Biochemist: The target is the ATPase component of an ABC-type cobalamin/Fe3+-siderophore transport system from unclassified Neochlamydia, or possibly one domain of it: MDWRYYVTPAFIARTTEGTVEIRRLDTDQWEDKSFNQDIFHLIEQDGYSVPEAEALTIHEKYKTLLNH

The starting binder is this nanobody: QLQLQESGPGLVKPSETLSLTCTVSGGYSIKSSIFWGWIRQPPGKGLEWIGHIHLVLGATYNPSLENRVTISVDTSKNQFSLKLSSVTAADTAVYYCARLRPVGHSRYGLYFDYRGQGTLVTVSS

The predicted pose of the binder on its target:
């Protein structure tokens, strides 16, 4: 299964064949958001693609920056 | 609606530091975008990119200015800033802060999707 990874202003995301998941800042788990139009639009408009390792690094930085 | 407001002195003496702040408001937080930046337009000339900041990875600067420029962010104040040291008359310009967005999902292909009204900074004795 080949995931594509994205950085957005609010979270990191990954996508594969009809599936969209976001990484939760509070649980460090992937959550299925495949039918959420707002998530899809955020990825399309404001997201940029990265390798998995970079996405996870940014996720850890987001836990400090975004989680107030 | 997204609001970007430049603030700072409109007159700076040669050799001193130009310092501007951009305040993000209008129902938006500075965390609403990954990328924020500064551009300027000298009188009678085109727009020049100064630099931008990635909220977690830091700043990238125009190579022609990079030894004199600092861009920083204060998320608690919803602000980001520009400092340009050792100014000369060539630095006289209208300065704009802006939001940038990725083109084609690339962090290296950014475009300015919104900018402030701009503020004139004159470098003069």
């Amino acid at each position: 299964m080949d995931w594509r990874y994205y950085v957005t202003p609010a979270f990191i995301a990954r996508t594969t064949e009809g599936t969209v998941e976001i990484r939760r800042l509070d649980t460090d788990q992937w959550e299925d958001k495949s039918f959420n139009q707002d998530i899809f639009h955020l990825i399309e408009q404001d997201g940029y693609s990265v390798p998995e390792a970079e996405a996870l690094t940014i996720h850890e930085k987001y836990k400090t920056l975004l989680n107030h | 609606q997204l609001q970007l407001q430049e603030s700072g002195p409109g007159l700076v003496k040669p050799s001193e530091t130009l310092s501007l702040t951009c305040t993000v408001s209008g129902g938006y937080s500075i965390k609403s975008s990954i990328f924020w930046g500064w551009i300027r337009q000298p009188p009678g000339k085109g727009l020049e990119w100064i630099g931008h900041i990635h909220l977690v990875l830091g700043a990238t600067y125009n190579p022609s200015l990079e030894n004199r420029v600092t861009i920083s962010v204060d998320t608690s104040k919803n602000q980001f800033s520009l400092k340009l040291s050792s100014v000369t008359a060539a630095d006289t310009a209208v300065y704009y802060c802006a939001r940038l967005r990725p083109v084609g999902h690339s962090r290296y292909g950014l475009y300015f999707d919104y900018r402030g009204q701009g503020t004139l900074v004159t470098v003069s004795s």

How does it sit on the target?

Structural biologist: The prediction cannot place it reliably. Every structure and binding effect here is computed, not measured. Numbering is sequential along each chain, and each step is compared with the reference, the best design so far.

Biochemist: Take K31->V in CDR1, where the lysine has no assignable partner. Is that enhancing, neutral or detrimental?

Structural biologist: Enhancing, by prediction, and it becomes the reference. The binder now has a defined pose, with V31 against target L66. A small hydrophobic group probably suits that helical leucine better than a long, charged one.

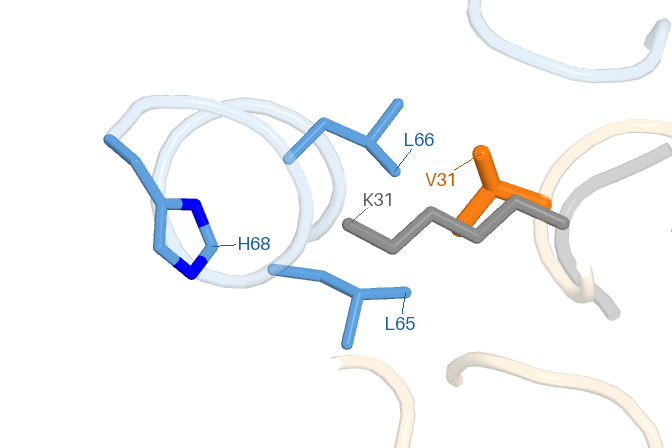
K31->V, with the old side chain gray, the new one orange, and target L65, L66 and H68 blue. Dashes in these pictures mark polar contacts in a single prediction; the description keeps to bonds found in a majority of the models.

Biochemist: Binder S32 grazes target P9, while H105 in CDR3 rests on target Y6 and hydrogen-bonds to the I43 and E44 backbones. How does S32->K/H105->F alter the interaction?

Structural biologist: The modelled interaction is enhanced, and both edits stay. K32 still only grazes P9. F105 trades those hydrogen bonds for packing against target Y6, I43, E44 and Y48, keeping its backbone bonds to S49. Broader packing may help, but the edits' contributions cannot be separated.

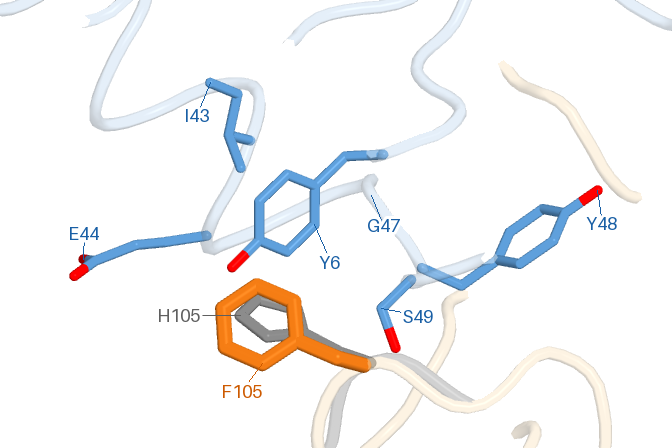
H105->F among target Y6, I43, E44, Y48 and S49.

Biochemist: L57 in CDR2 lies against target I58 and K61. Does L57->D improve complementarity?

Structural biologist: Yes, predicted binding improves, and this is the new reference. D57 keeps the I58 contact and forms a salt bridge with K61, which apparently outweighs repulsion from nearby target E54. Binder V56 also gains I58, and binder R107 hydrogen-bonds to target Y48, although F105 loses a bond to S49.

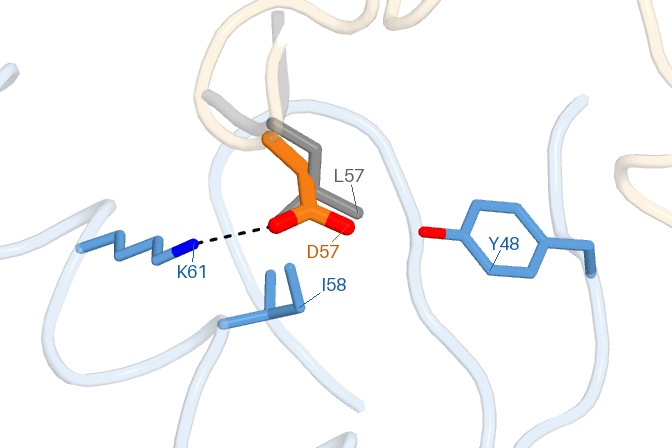
L57->D with target Y48, I58 and K61.

Biochemist: Binder V31 leans on target L66. How would you classify V31->S?

Structural biologist: Detrimental in the prediction, so valine stays. Serine leaves L66 and just brushes target P9, probably because it is too small and polar to maintain the hydrophobic contact.

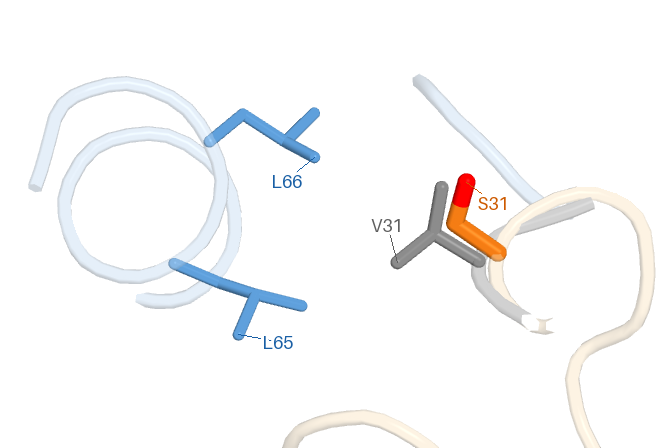
V31->S near target L65 and L66.

Biochemist: In CDR3, R101 forms a salt bridge with target D46, and F105 contacts target Y6, I43, E44 and Y48. What does R101->K/F105->N do?

Structural biologist: The computed interaction is greatly diminished, and the reference stands. No reliable pose remains. Lysine keeps the charge but lacks arginine's broad hydrogen-bonding group, and asparagine gives up the aromatic surface. Either loss could be responsible.

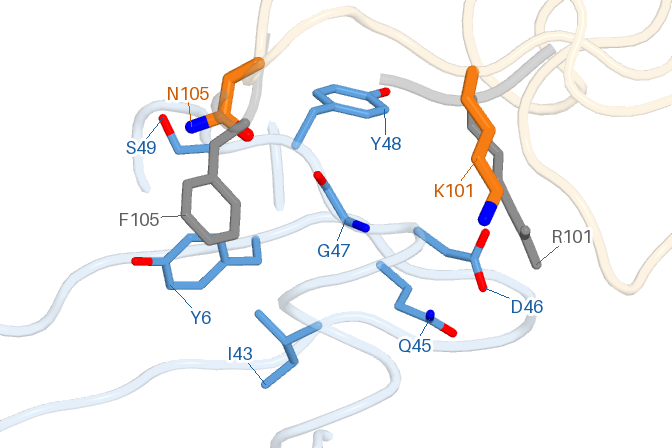
R101->K/F105->N laid onto the earlier pose, with target Y6, I43, D46 and Y48.

Biochemist: F35 in CDR1 and R107 in CDR3 both touch target Y48, and R107 also pairs with target E54. Does F35->I/R107->Y improve the fit?

Structural biologist: No, predicted binding worsens sharply, and neither edit is kept. The binder can no longer be placed with confidence. Losing the ring at 35 or the charge at 107 could explain that.

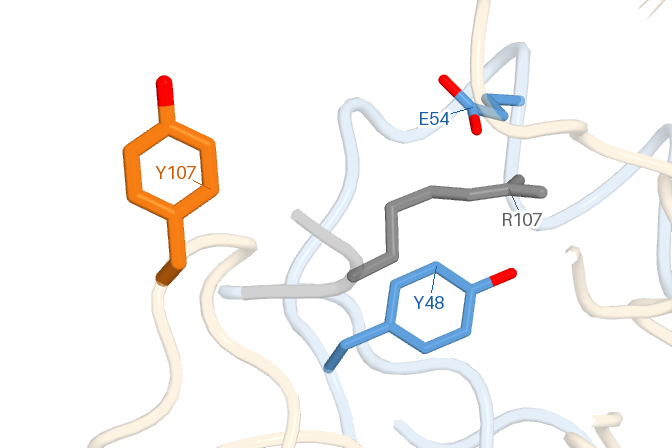
R107->Y laid onto the earlier pose, beside target Y48 and E54.

Biochemist: Binder V31 meets target L66, and I34 in CDR1 nestles among target V7, T8, P9 and Y48. Is V31->I/I34->L enhancing, neutral or detrimental?

Structural biologist: Detrimental, as modelled, so the reference holds. L34 keeps the same partners, while I31 loses L66 and only skims target P9 and L65. That suggests hydrophobicity alone is insufficient at 31, though the altered branching at 34 may also cost something.

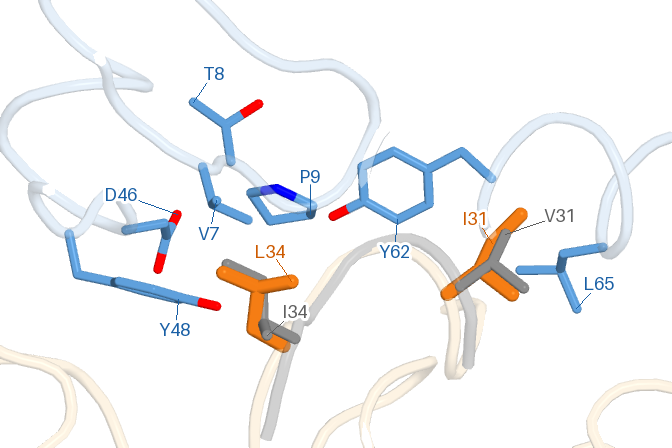
V31->I/I34->L with target V7, T8, P9, Y48 and L65.

Biochemist: With binder V31 on target L66, and binder R107 on target Y48 and E54, how does V31->L/R107->Y alter things?

Structural biologist: The predicted interaction is much diminished, with no dependable pose, and both edits are dropped. Tyrosine cannot replace the salt bridge to E54, a plausible cause in both variants carrying it, but neither isolates that edit.

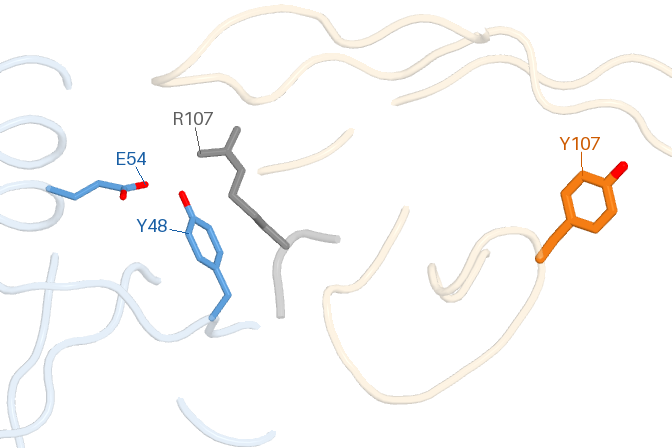
R107->Y superimposed on the earlier pose, with target Y48 and E54.

Biochemist: S33 in CDR1 makes only glancing contact with target P9. Does S33->K improve complementarity?

Structural biologist: No, computed binding worsens, so serine stays. K33 reaches target D46 and forms a salt bridge, but binder F105 loses target Y48. Since D46 already pairs with binder R101, another positive charge may add little while disturbing the packing.

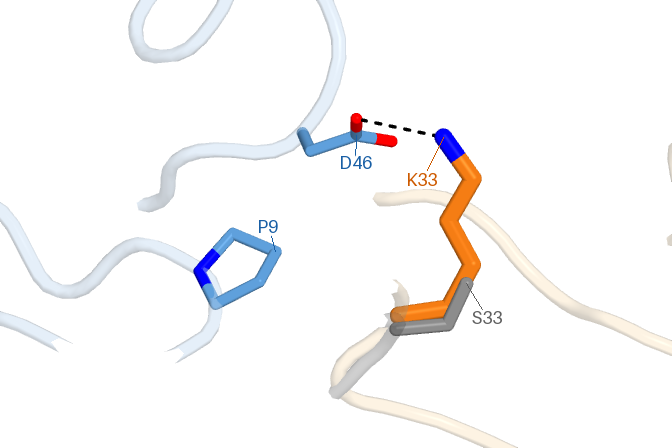
S33->K with target P9 and D46.

Biochemist: Binder D57 touches target I58 and pairs with K61, close to E54. How do you classify D57->S?

Structural biologist: Strongly detrimental in the model, and aspartate is retained. Serine hardly reaches I58 or K61. Target Y48 also loses its packing with binder F105 and its hydrogen bond with R107. The salt bridge may therefore help position the wider interface.

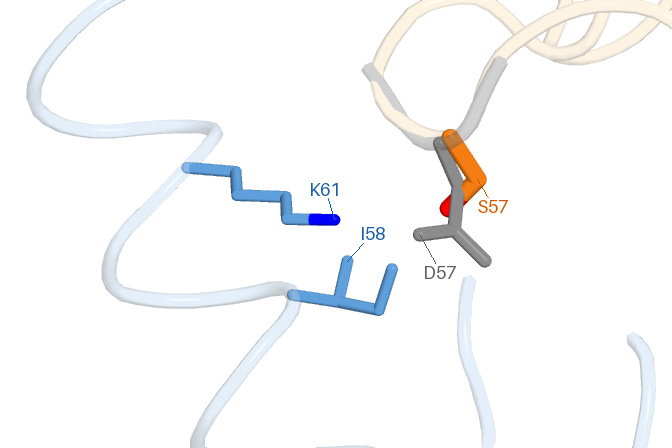
D57->S beside target I58 and K61.

Biochemist: G109 in CDR3 has no consistent contact with the target. How does G109->N affect the interaction?

Structural biologist: It is predicted to be enhanced, and this variant becomes the reference. N109 has no consistent target partner either, so the contacts do not explain the gain. Replacing glycine might restrain the loop, but that is conjecture.

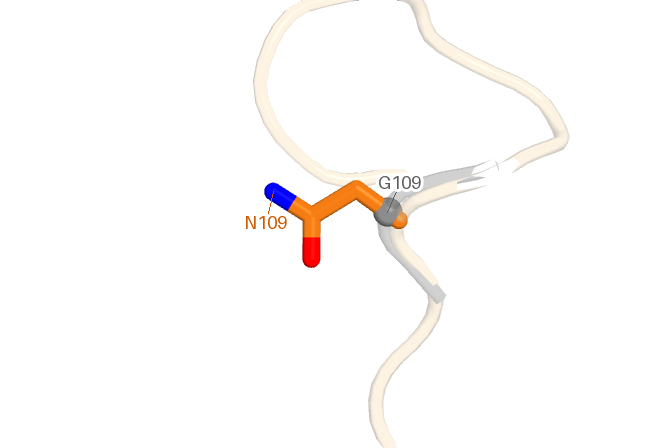
G109->N, with no target residue close enough to be drawn.

Biochemist: Binder F105 now rests on target Y6, I43 and E44, with a backbone hydrogen bond to S49. Does F105->I fit better?

Structural biologist: No, expected binding worsens, and phenylalanine stays. Isoleucine keeps the backbone bond and lies against S49, but loses the other partners. The patch seems to favor a broad, flat ring over a branched aliphatic group.

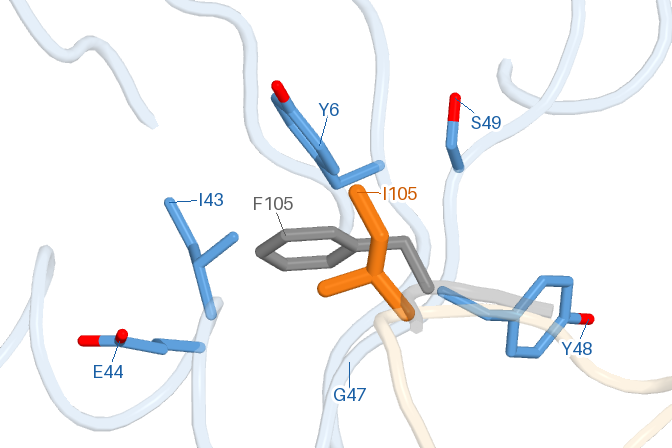
F105->I among target Y6, I43, E44 and S49.

Biochemist: Binder I34 contacts target V7, T8, P9 and Y48. Is I34->S enhancing, neutral or detrimental?

Structural biologist: Severely detrimental, by prediction, so it is set aside. Serine only brushes target T8, P9 and Y62. Binder R107 loses its hydrogen bond to Y48, though the backbone of binder V56 gains one to target K61. Isoleucine probably supplies the hydrophobic bulk that spans the target's strand and Y48 loop.

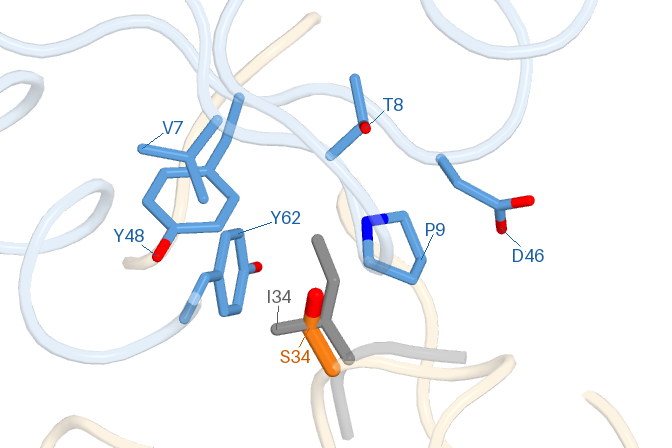
I34->S with target V7, T8, P9, Y48 and Y62.

Biochemist: Back at binder S33, with its light touch on target P9, what does S33->L do to the interaction?

Structural biologist: It greatly diminishes it in the model, and the reference is unchanged. Leucine contacts target V7, P9 and Y62 and makes a backbone hydrogen bond with P9, while binder R99 gains a salt bridge to target D46. However, binder I34 loses V7, T8 and Y48. As with lysine here, new contacts seem to come at the expense of more useful ones.

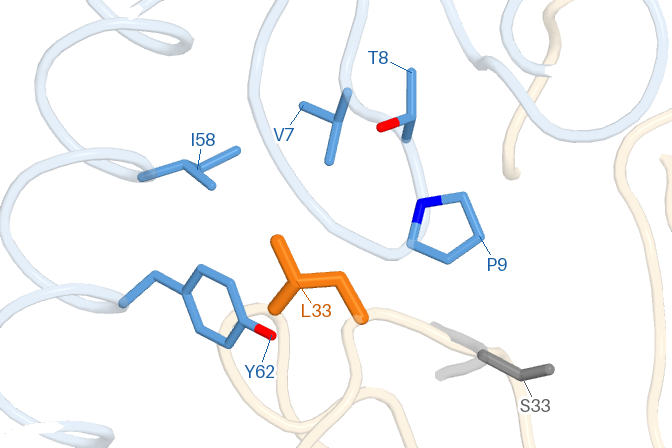
S33->L, with the old binder laid onto the new pose, near target V7, T8, P9 and Y62.

Biochemist: Binder F35 lies against target Y48. Does F35->I alone improve complementarity?

Structural biologist: No, predicted binding is far worse, and F35 stays. The pose becomes uncertain, suggesting that the ring against Y48 is an important support. This edit could by itself account for the F35->I/R107->Y result, so the cost of R107->Y remains unresolved.

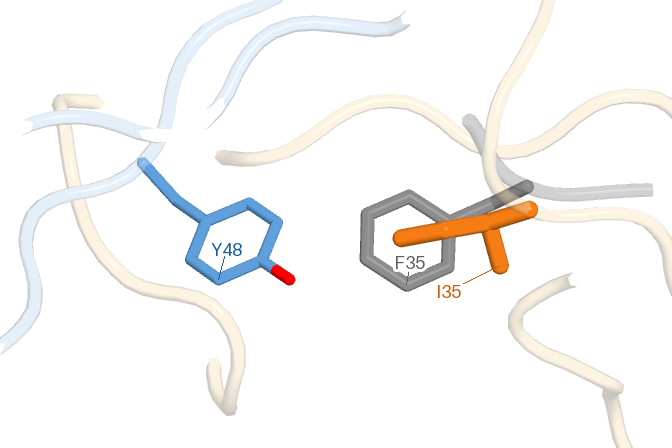
F35->I beside target Y48.

Biochemist: Binder S33 skims target P9, and P102 in CDR3 fits against target D46, G47 and Y48. How would you classify S33->D/P102->H?

Structural biologist: Highly detrimental, as computed, with no trustworthy placement, so neither edit carries forward. Histidine may disrupt proline's close fit to the target loop, or aspartate may repel D46. The pairing leaves both possibilities open.

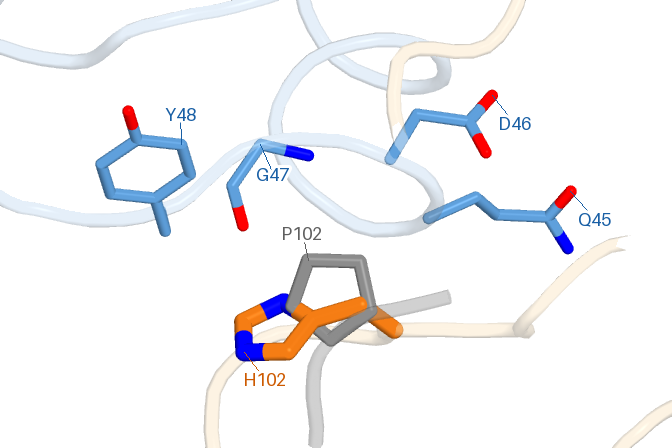
P102->H laid onto the earlier pose, with target Q45, D46, G47 and Y48.

Biochemist: Which design ranks best overall?

Structural biologist: The one carrying K31->V/S32->K/L57->D/H105->F/G109->N. It ranks far above the start and has a confidently predicted interface: QLQLQESGPGLVKPSETLSLTCTVSGGYSIVKSIFWGWIRQPPGKGLEWIGHIHLVDGATYNPSLENRVTISVDTSKNQFSLKLSSVTAADTAVYYCARLRPVGFSRYNLYFDYRGQGTLVTVSS

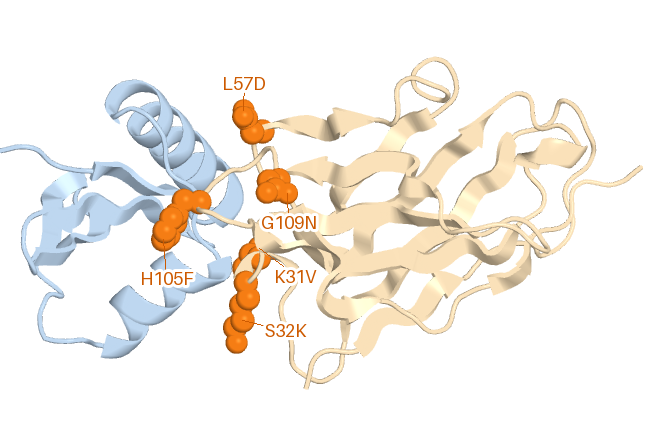
The whole final complex, with the target pale blue, the binder pale orange and side chains that differ from the start as orange spheres.

Biochemist: So what does this target want from a binder?

Structural biologist: The predictions favor surrounding target Y48 with binder I34, F35, H54, P102 and R107, with H54 and R107 supplying hydrogen bonds. They favor hydrophobic bulk at binder position 34 and phenylalanine at both 35 and 105, the latter covering target Y6, I43 and E44 while its backbone pairs with S49.

Along the target helix from I58 to L66, binder V31, L55, V56 and framework T75 provide packing, and valine is the best residue tried at 31. Complementary charges complete the modelled interface: binder D57 with target K61, binder R101 with target D46, and binder R107 with target E54. Away from the contacts, asparagine is preferred to glycine at 109.

The predictions argue against shrinking binder residues 31, 34 or 57 to serine, or replacing the rings at 35 and 105. They also favor keeping 33 small, since larger side chains there gain contacts while the binder loses established packing elsewhere.